# Editing a nanobody against an FCP1 homology domain

The target is an FCP1 homology domain-containing protein from Flavobacteriaceae.

Target sequence: MHKTVQNIILGRNKLCLLDLDHTLIYGSYAPTEKTELLFEHSQYLKVYKRPFVEEFIDFLNHFYTHIIVYTTAKKDYANRICNDLGIHALKILTRQDCKQKNNTYYKMFKSEWAKTYNSIHIVDDSPNVWLDTEYYDKQITFVVPKEFRGEADDMELLKLKELIKNIQILSKKVRLHSLLLHGIIP

Starting nanobody, numbered sequentially rather than by an antibody scheme: QVQLQESGGGLVQAGDSLRLSCAASGRTVSSLTMGWFRQAPGKEREFVAGIKWSGGSTHYADFVKGRFTISRDNVKNTVYLQMNSLKPEDTAVYYCAASSVNLLVSEAVFYYYWGQGTQVTVSS

A model of the two together, with the target as the first chain:
Amino acid sequence: MHKTVQNIILGRNKLCLLDLDHTLIYGSYAPTEKTELLFEHSQYLKVYKRPFVEEFIDFLNHFYTHIIVYTTAKKDYANRICNDLGIHALKILTRQDCKQKNNTYYKMFKSEWAKTYNSIHIVDDSPNVWLDTEYYDKQITFVVPKEFRGEADDMELLKLKELIKNIQILSKKVRLHSLLLHGIIP
Amino acid sequence: QVQLQESGGGLVQAGDSLRLSCAASGRTVSSLTMGWFRQAPGKEREFVAGIKWSGGSTHYADFVKGRFTISRDNVKNTVYLQMNSLKPEDTAVYYCAASSVNLLVSEAVFYYYWGQGTQVTVSS
């Protein structure tokens, strides 16, 4: 009984739909020496990690029931990034899972996610690439960091972590109020 | 960086209307939830109205009571506050604000970006 009330207050079954490029990392064909290198993908393409990305990923791995990575990047590139950053992804969706229109790749929201999870956060610097989200306004929250371009003094992921915590605090207050109104708790 | 600039404030008489504008510039501005707050001298900043970037859902403070309308023009990246039936109690500095979260929330902690403010003075 007390675990059931605690689960309602904590809001279990949370999904994170997580972007990679410009959110957690920056792939560059031009040299930059402003932030830490994650790896060299080729002679010409270097991948830099956003400051505080490891702390942020550790937070995401513990905060959400599941993480699904959804990226417009190719499969091998995406798999390497997820492995090197330690993302505990249930699934990694890549370019082949996107819809292409006019040289732009779009991410397709799946109705099965809305059936499975009661809270879905989309963490993406480019929310406009998401299709099929309009029917799930109550379940989807977009969390939109500024575009990462290799800046070594970027603090965005720390701000995003605190923002996500504040969303949970608000959600707990709303759930507690509902439980009080319906006489489930005193 | 997101930059917000308010305009349209001024001195009016009770019962008059004003339209405030907030021009937003910077990366991803079209993907931000926008809000209006106000602060009278000696008082804390308070929520007035908010609008999501997609879907156009809006939220108003109780004191608005249908007198104010928030809207946005995504082509111009501009948010408006149409204020009708103004009262002396509406006298304040009005601030445009933006959030990285697609939620209709009245709490200032969710709004990371703030304009400089525009003065609205309503005389009786």
């Amino acid at each position: 009984m007390h675990k059931t009330v605690q689960n309602i207050i904590l809001g279990r079954n949370k999904l994170c739909l997580l972007d990679l490029d410009h959110t957690l990392i920056y792939g560059s064909y031009a040299p930059t020496e402003k932030t830490e290198l994650l790896f060299e993908h080729s002679q010409y393409l270097k991948v830099y990690k956003r400051p505080f990305v490891e702390e942020f990923i550790d937070f995401l791995n513990h905060f959400y029931t599941h993480i699904i990575v959804y990226t417009t990047a190719k499969k091998d590139y995406a798999n390497r990034i997820c492995n090197d950053l330690g993302i505990h992804a249930l699934k990694i969706l890549t370019r082949q899972d996107c819809k292409q229109k006019n040289n732009t790749y779009y991410k397709m929201f799946k109705s099965e996610w809305a059936k499975t999870y009661n809270s879905i956060h989309i963490v993406d610097d480019s929310p406009n690439v998401w299709l099929d989200t309009e029917y799930y306004d109550k379940q989807i929250t977009f969390v939109v960091p500024k575009e990462f371009r290799g800046e070594a003094d970027d603090m965005e992921l720390l701000k995003l972590k605190e923002l996500i915590k504040n969303i949970q605090i608000l959600s707990k207050k709303v759930r507690l109020h509902s439980l009080l109104l319906h006489g489930i708790i005193p | 960086q997101v930059q917000l600039q308010e305009s349209g404030g001024g001195l009016v008489q009770a019962g008059d209307s004003l339209r405030l504008s907030c021009a937003a510039s910077g990366r991803t501005v079209s993907s931000l939830t926008m809000g209006w707050f106000r602060q009278a001298p000696g008082k804390e900043r308070e929520f007035v109205a908010g609008i999501k970037w997609s879907g156009g859902s809006t939220h108003y403070a109780d004191f608005v009571k249908g007198r104010f309308t928030i809207s946005r023009d995504n082509v111009k990246n501009t948010v408006y506050l149409q204020m009708n039936s103004l009262k002396p109690e509406d006298t304040a500095v009005y601030y445009c604000a933006a959030s990285s979260v697609n939620l209709l929330v009245s709490e200032a902690v969710f709004y990371y970006y703030w304009g400089q403010g525009t003065q609205v003075t309503v005389s009786s």

All structures and outcomes here are computed predictions about the interface, not measurements.

Design 1. The starting nanobody, our first template, receives p.Arg27Gln + p.Tyr113His. Arg27 in CDR1 forms a salt bridge with the target's Glu147, while Tyr113 in CDR3 grazes its Glu156. With these edits, the complex is predicted to be less stable. Neutral Gln27 cannot keep the salt bridge and His113 finds no steady partner, so either could contribute.

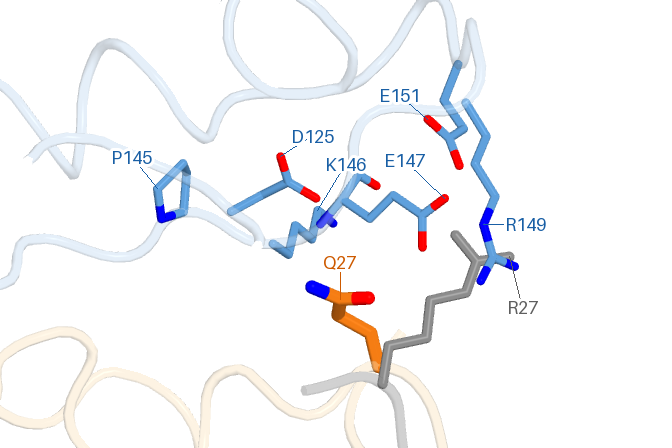
The p.Arg27Gln site near the target's Asp125, Lys146 and Glu147, with the old side chain gray, the new one orange and target residues blue. Dashes in these pictures mark polar contacts in a single prediction; a bond that most other predictions lack is treated as absent in the text.

Design 2. The edit p.Leu103Gly removes a CDR3 side chain that rests against the target's Thr141 and Ile167. The nanobody becomes a much weaker binder in the model and cannot be placed with confidence. Glycine offers no hydrophobic surface and loosens the backbone, which suggests that Leu103 is an anchor.

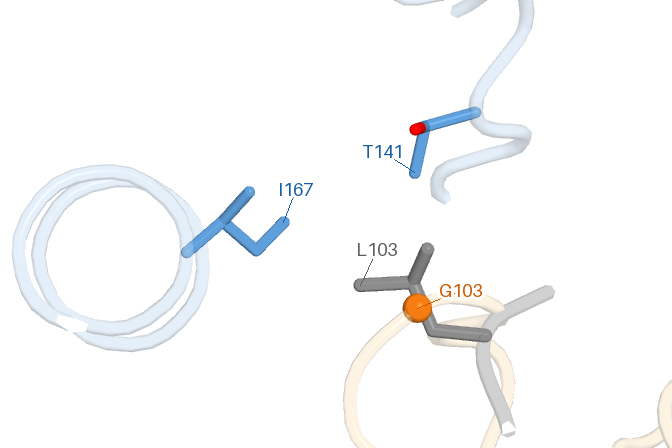
The p.Leu103Gly variant laid onto the template's pose, beside the target's Thr141 and Ile167.

Design 3. Next comes p.Ser100Leu + p.Phe110Arg, both in CDR3. Ser100 makes a backbone hydrogen bond with the target's Val144, and Phe110 lies against its Leu163, Asn166, Ile167 and Leu170. The predicted binding call is a large loss. No reliable pose emerges. A charge probably suits that greasy helical face poorly, though the bulkier Leu100 may also interfere.

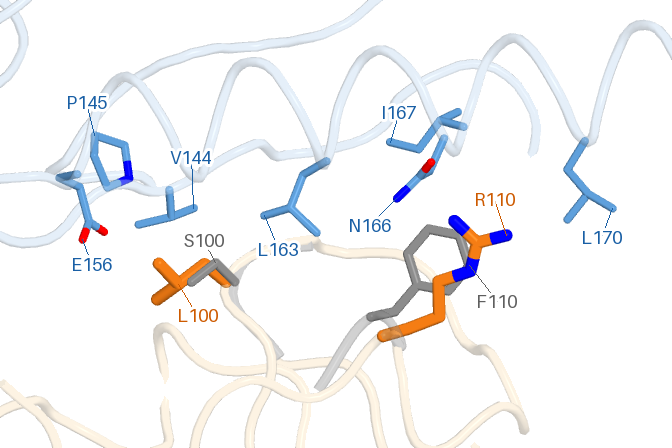
The p.Ser100Leu + p.Phe110Arg sites with the target's Val144, Leu163, Ile167 and Leu170.

Design 4. In p.Thr28His + p.Ser100Ala, the CDR1 threonine only brushes the target's Asp125, and the serine holds the backbone bond to its Val144. All told, this variant is predicted to bind more strongly, and it becomes the template. His28 hydrogen-bonds to the target's Asp125 backbone and Asn128, and packs against Ser126 and Pro127. Ala100 keeps the backbone bond. The histidine's reach is a plausible explanation, but neither edit is tested alone.

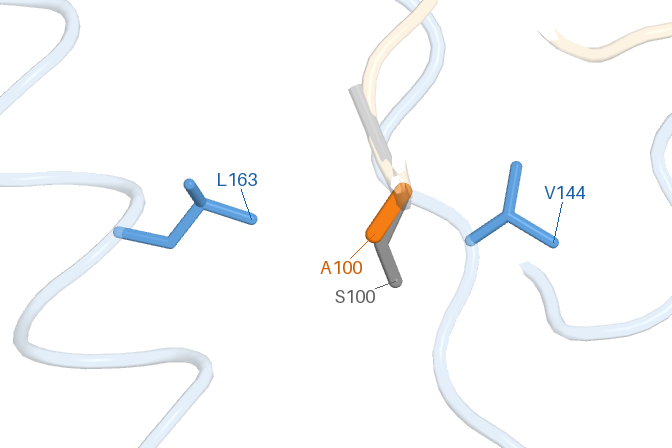
The p.Ser100Ala site beside the target's Val144 and Leu163.

Design 5. The pair p.His28Ala + p.Phe110His changes the histidine on the target's Asp125–Asn128 stretch and the phenylalanine on its Leu163, Asn166 and Ile167. The variant shows far poorer predicted binding, with no trustworthy pose. Alanine likely falls short of the target, and His110 puts a polar ring on a mostly hydrophobic patch. Their effects cannot be separated.

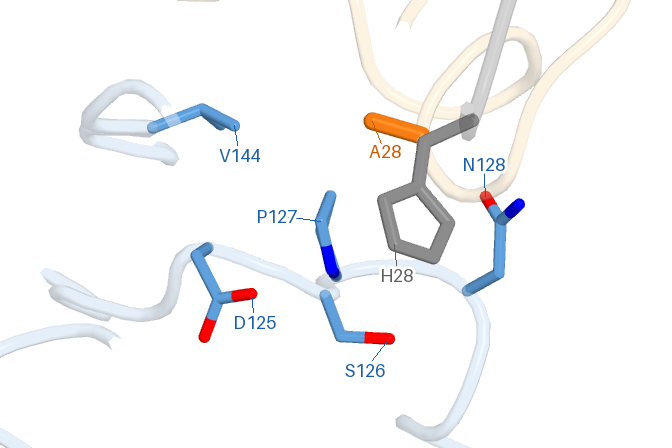
The p.His28Ala site with the target's Asp125, Ser126, Pro127 and Asn128.

Design 6. Now p.Leu103Phe + p.Val109Ile enlarges two CDR3 residues. Leu103 contacts the target's Thr141 and Ile167, while Val109 skims its Leu163 and Asn166. The resulting complex is expected to be less stable. Phe103 additionally reaches the target's Leu170 and Ile109 packs on Asn166, but the binder's Asn102 loses its backbone bond to the target's Phe142. Extra bulk may push the loop out of place.

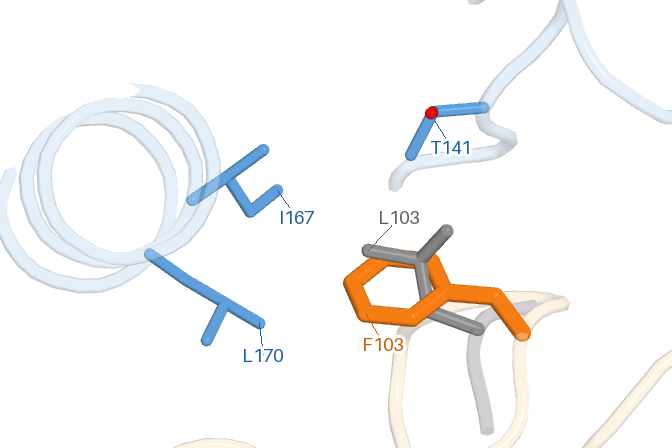
The p.Leu103Phe site with the target's Thr141, Ile167 and Leu170.

Design 7. The edits are p.Arg27Lys + p.Tyr113Ile. In this template, Arg27 forms salt bridges with the target's Asp125 and Glu147 and a hydrogen bond with Ser126, while Tyr113 leans on its Lys146. The modelled result is a weaker binder. Lys27 keeps only the Glu147 bridge, and Ile113 has no lasting contact. Arginine's broad, branched tip may serve several partners better than lysine's single amine.

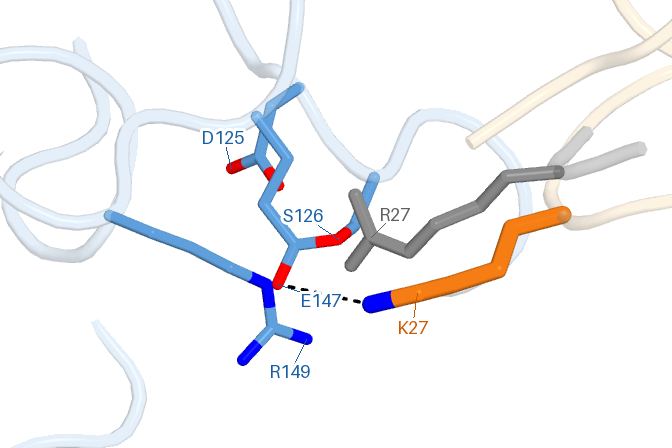
The p.Arg27Lys site with the target's Asp125, Ser126 and Glu147.

Design 8. With p.His28Arg + p.Asn102Trp, both loops change. His28 sits along the target's Asp125–Asn128, and Asn102 packs against its Phe142 and bonds to it backbone to backbone. The computed call is a large loss, and the binder's position becomes uncertain. Either larger side chain might fit poorly where its predecessor lay close to the target.

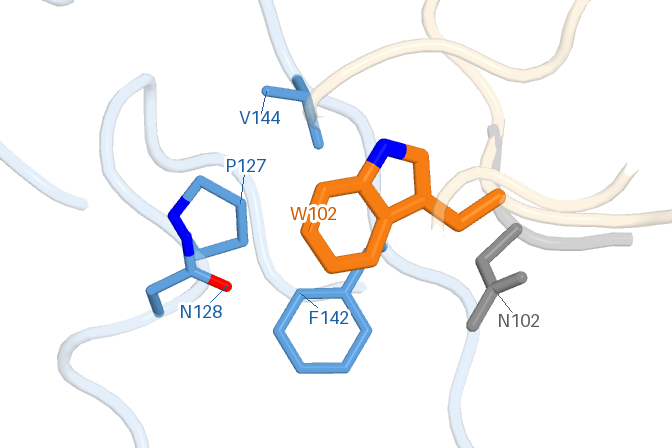
The p.Asn102Trp site with the target's Pro127, Phe142 and Val144.

Design 9. Consider p.Val101Pro + p.Tyr113Gly. Val101 nestles among the target's Val143, Leu163 and Ile167, and Tyr113 touches its Lys146. Overall, the variant is predicted to bind far more weakly, without a dependable pose. Proline could distort the CDR3 segment whose backbone pairs with the target, while glycine may loosen the loop's far end.

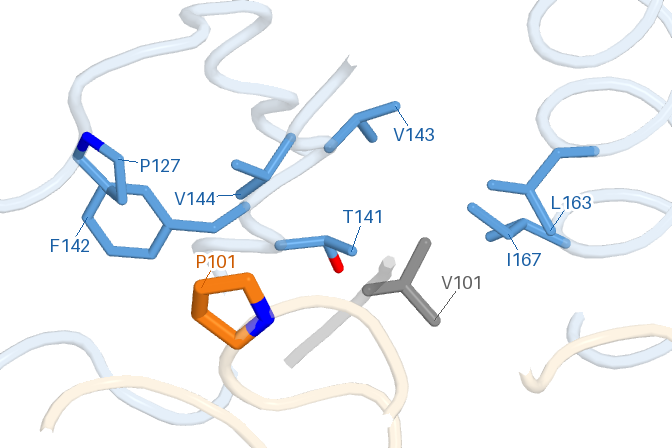
The p.Val101Pro site laid onto the template's pose, near the target's Val143, Leu163 and Ile167.

Design 10. The single edit p.Tyr112Phe removes the hydroxyl from a CDR3 ring lying against the target's Glu156 and Leu163. The variant shows much better predicted binding and becomes the template. Phe112 keeps both contacts and adds the target's Lys159 and Leu160, while the binder's Val109 now packs on the target's Glu162 and Asn166. With no polar hydroxyl to accommodate, the ring probably settles more snugly against the helix.

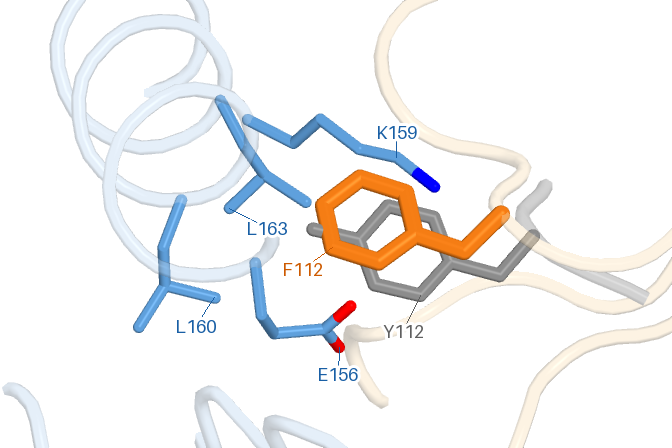
The p.Tyr112Phe site with the target's Glu156, Lys159, Leu160 and Leu163.

Design 11. Next is p.Asn102Tyr + p.Tyr113Trp. Asn102 engages the target's Phe142 through both backbone and side chain, while Tyr113 is now barely in reach of its Lys146 and Glu156. Given these edits, the modelled complex is far less stable. Trp113 packs on Lys146, but Tyr102 retains only the backbone bond, and the binder's Arg27 loses its bridge to the target's Asp125. Losing asparagine's side-chain hydrogen bond may be part of the cost.

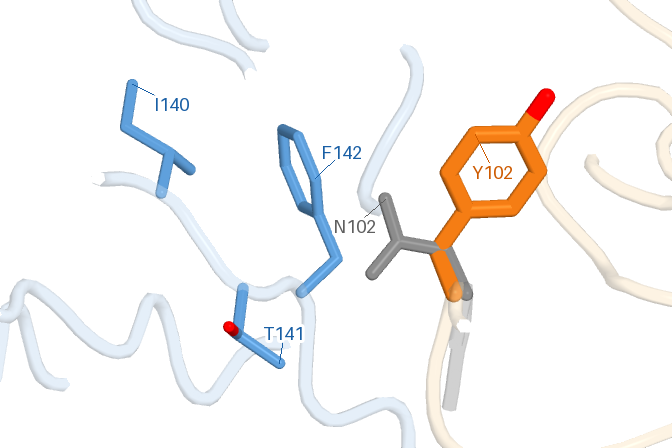
The p.Asn102Tyr site with the target's Ile140, Thr141 and Phe142.

Design 12. The edit p.Phe112Gln replaces the ring that contacts the target's Glu156, Lys159, Leu160 and Leu163. Once it is introduced, the nanobody is expected to be a much weaker binder. Gln112 only grazes Leu163. A flexible polar side chain apparently cannot replace a flat hydrophobic one here.

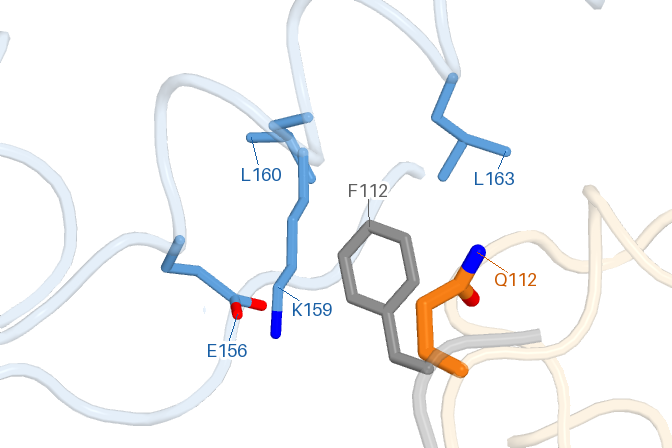
The p.Phe112Gln site with the target's Glu156, Lys159, Leu160 and Leu163.

Design 13. On its own, p.Asn102Val changes the residue that hydrogen-bonds to and packs against the target's Phe142. The predicted call is a large loss. The pose shifts, Val102 holds no consistent contact, and the binder's Leu103 leaves the target's Ile167. Valine is similar in size but has no amide, suggesting that asparagine's shape and hydrogen bonding help position the loop.

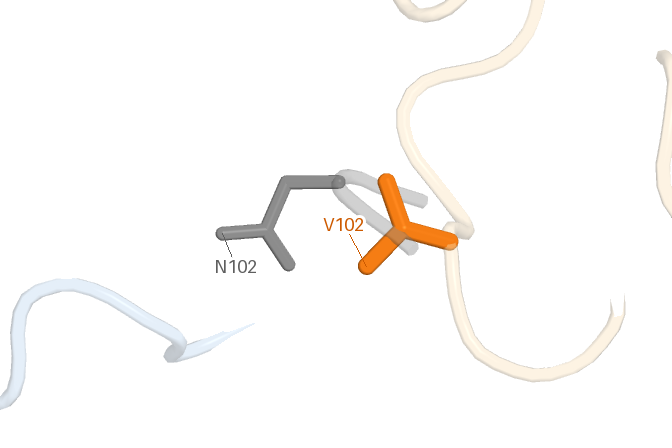
The p.Asn102Val site, with the template laid onto the new pose and no target residue near enough to draw.

Design 14. In p.Ser31Ile + p.Leu103Phe, the CDR1 serine lightly touches the target's Pro127, and the leucine sits on its Thr141 and Ile167. Taken together, the edits are predicted to weaken binding. Ile31 packs on the target's Pro127 and Asn128, and Phe103 keeps leucine's partners, but the binder's Val101 loses the target's Val143. The same contact disappears in design 6, hinting that Phe103 crowds the loop.

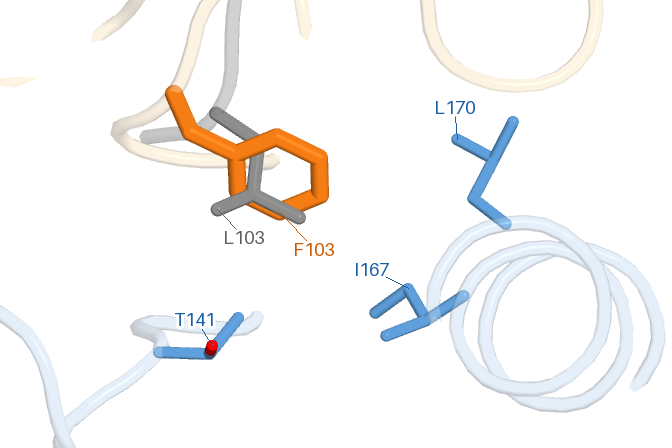
The p.Leu103Phe site with the target's Thr141, Ile167 and Leu170.

Design 15. The edit p.Tyr113Arg swaps a ring at the fringe of the target's Lys146 and Glu156 for a positive charge. The variant shows poorer computed binding. Yet Arg113 forms a salt bridge with Glu156, and CDR1 gains contacts too, so the contacts do not explain this result.

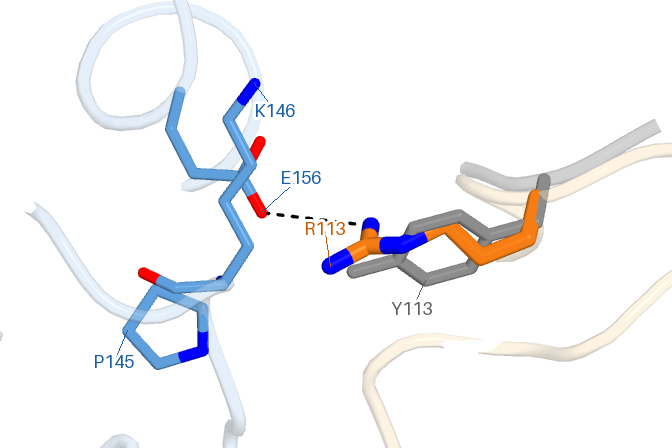
The p.Tyr113Arg site with the target's Pro145, Lys146 and Glu156.

Design 16. With p.Phe112Val, the side chain on the target's Glu156, Lys159, Leu160 and Leu163 stays hydrophobic but shrinks. The complex is predicted to be less stable. Val112 makes no steady contact, probably because it is too short. The penalty is milder than glutamine's, consistent with a preference for nonpolar residues.

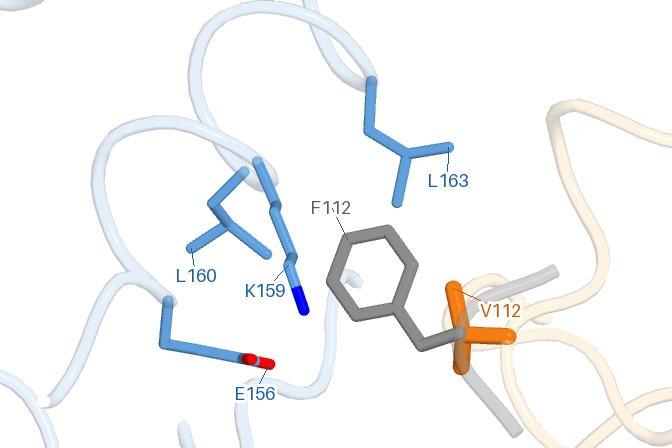
The p.Phe112Val site with the target's Glu156, Lys159, Leu160 and Leu163.

Design 17. The edit p.Phe112Glu puts an acid in place of the ring on that same stretch of target helix, Glu156 to Leu163. The model makes this a much weaker binder. Glu112 loses the packing and sits near the target's Glu156, likely adding charge repulsion to the cost of removing the ring.

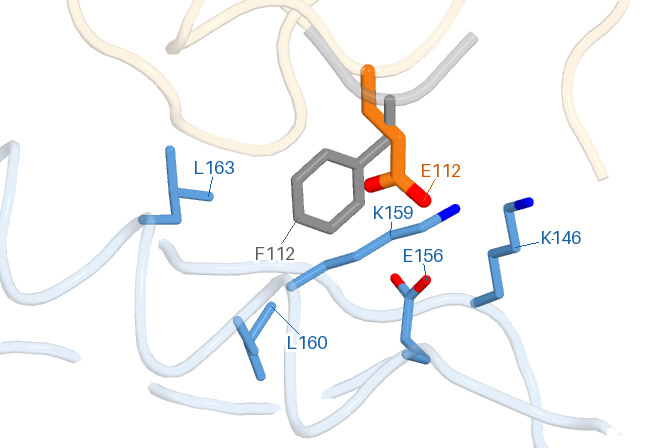
The p.Phe112Glu site with the target's Glu156, Lys159, Leu160 and Leu163.

The best overall is design 10, carrying p.Thr28His + p.Ser100Ala + p.Tyr112Phe. It is predicted to bind far better than the starting nanobody, with a confidently modelled interface.

Final sequence: QVQLQESGGGLVQAGDSLRLSCAASGRHVSSLTMGWFRQAPGKEREFVAGIKWSGGSTHYADFVKGRFTISRDNVKNTVYLQMNSLKPEDTAVYYCAASAVNLLVSEAVFYFYWGQGTQVTVSS

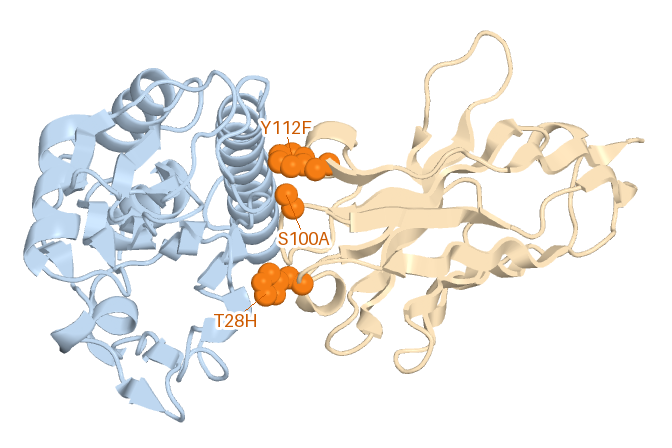
The final complex, with the target pale blue, the binder pale orange and side chains that differ from the start as orange spheres.

What does this target want? The predictions favor a CDR3 that pairs its backbone with the target's Phe142 and Val144, through Asn102 and a small residue at 100. Around that pairing, the binder's Val101, Leu103, Phe110 and Phe112 cover a largely hydrophobic surface that includes the target's Leu160, Leu163 and Ile167. The clearest single-edit evidence supports asparagine at 102, leucine over glycine at 103, and phenylalanine at 112.

In CDR1, the predictions favor Arg27 facing the target's Asp125 and Glu147, and His28 along its Ser126–Asn128, although these preferences rest on paired edits. They argue against small, polar or charged residues at 112 and, more tentatively, against polar replacements at 110, proline at 101 and extra bulk at 102 or 103. Tyr113 is best kept: no design that replaces it improves predicted binding, even with a new salt bridge.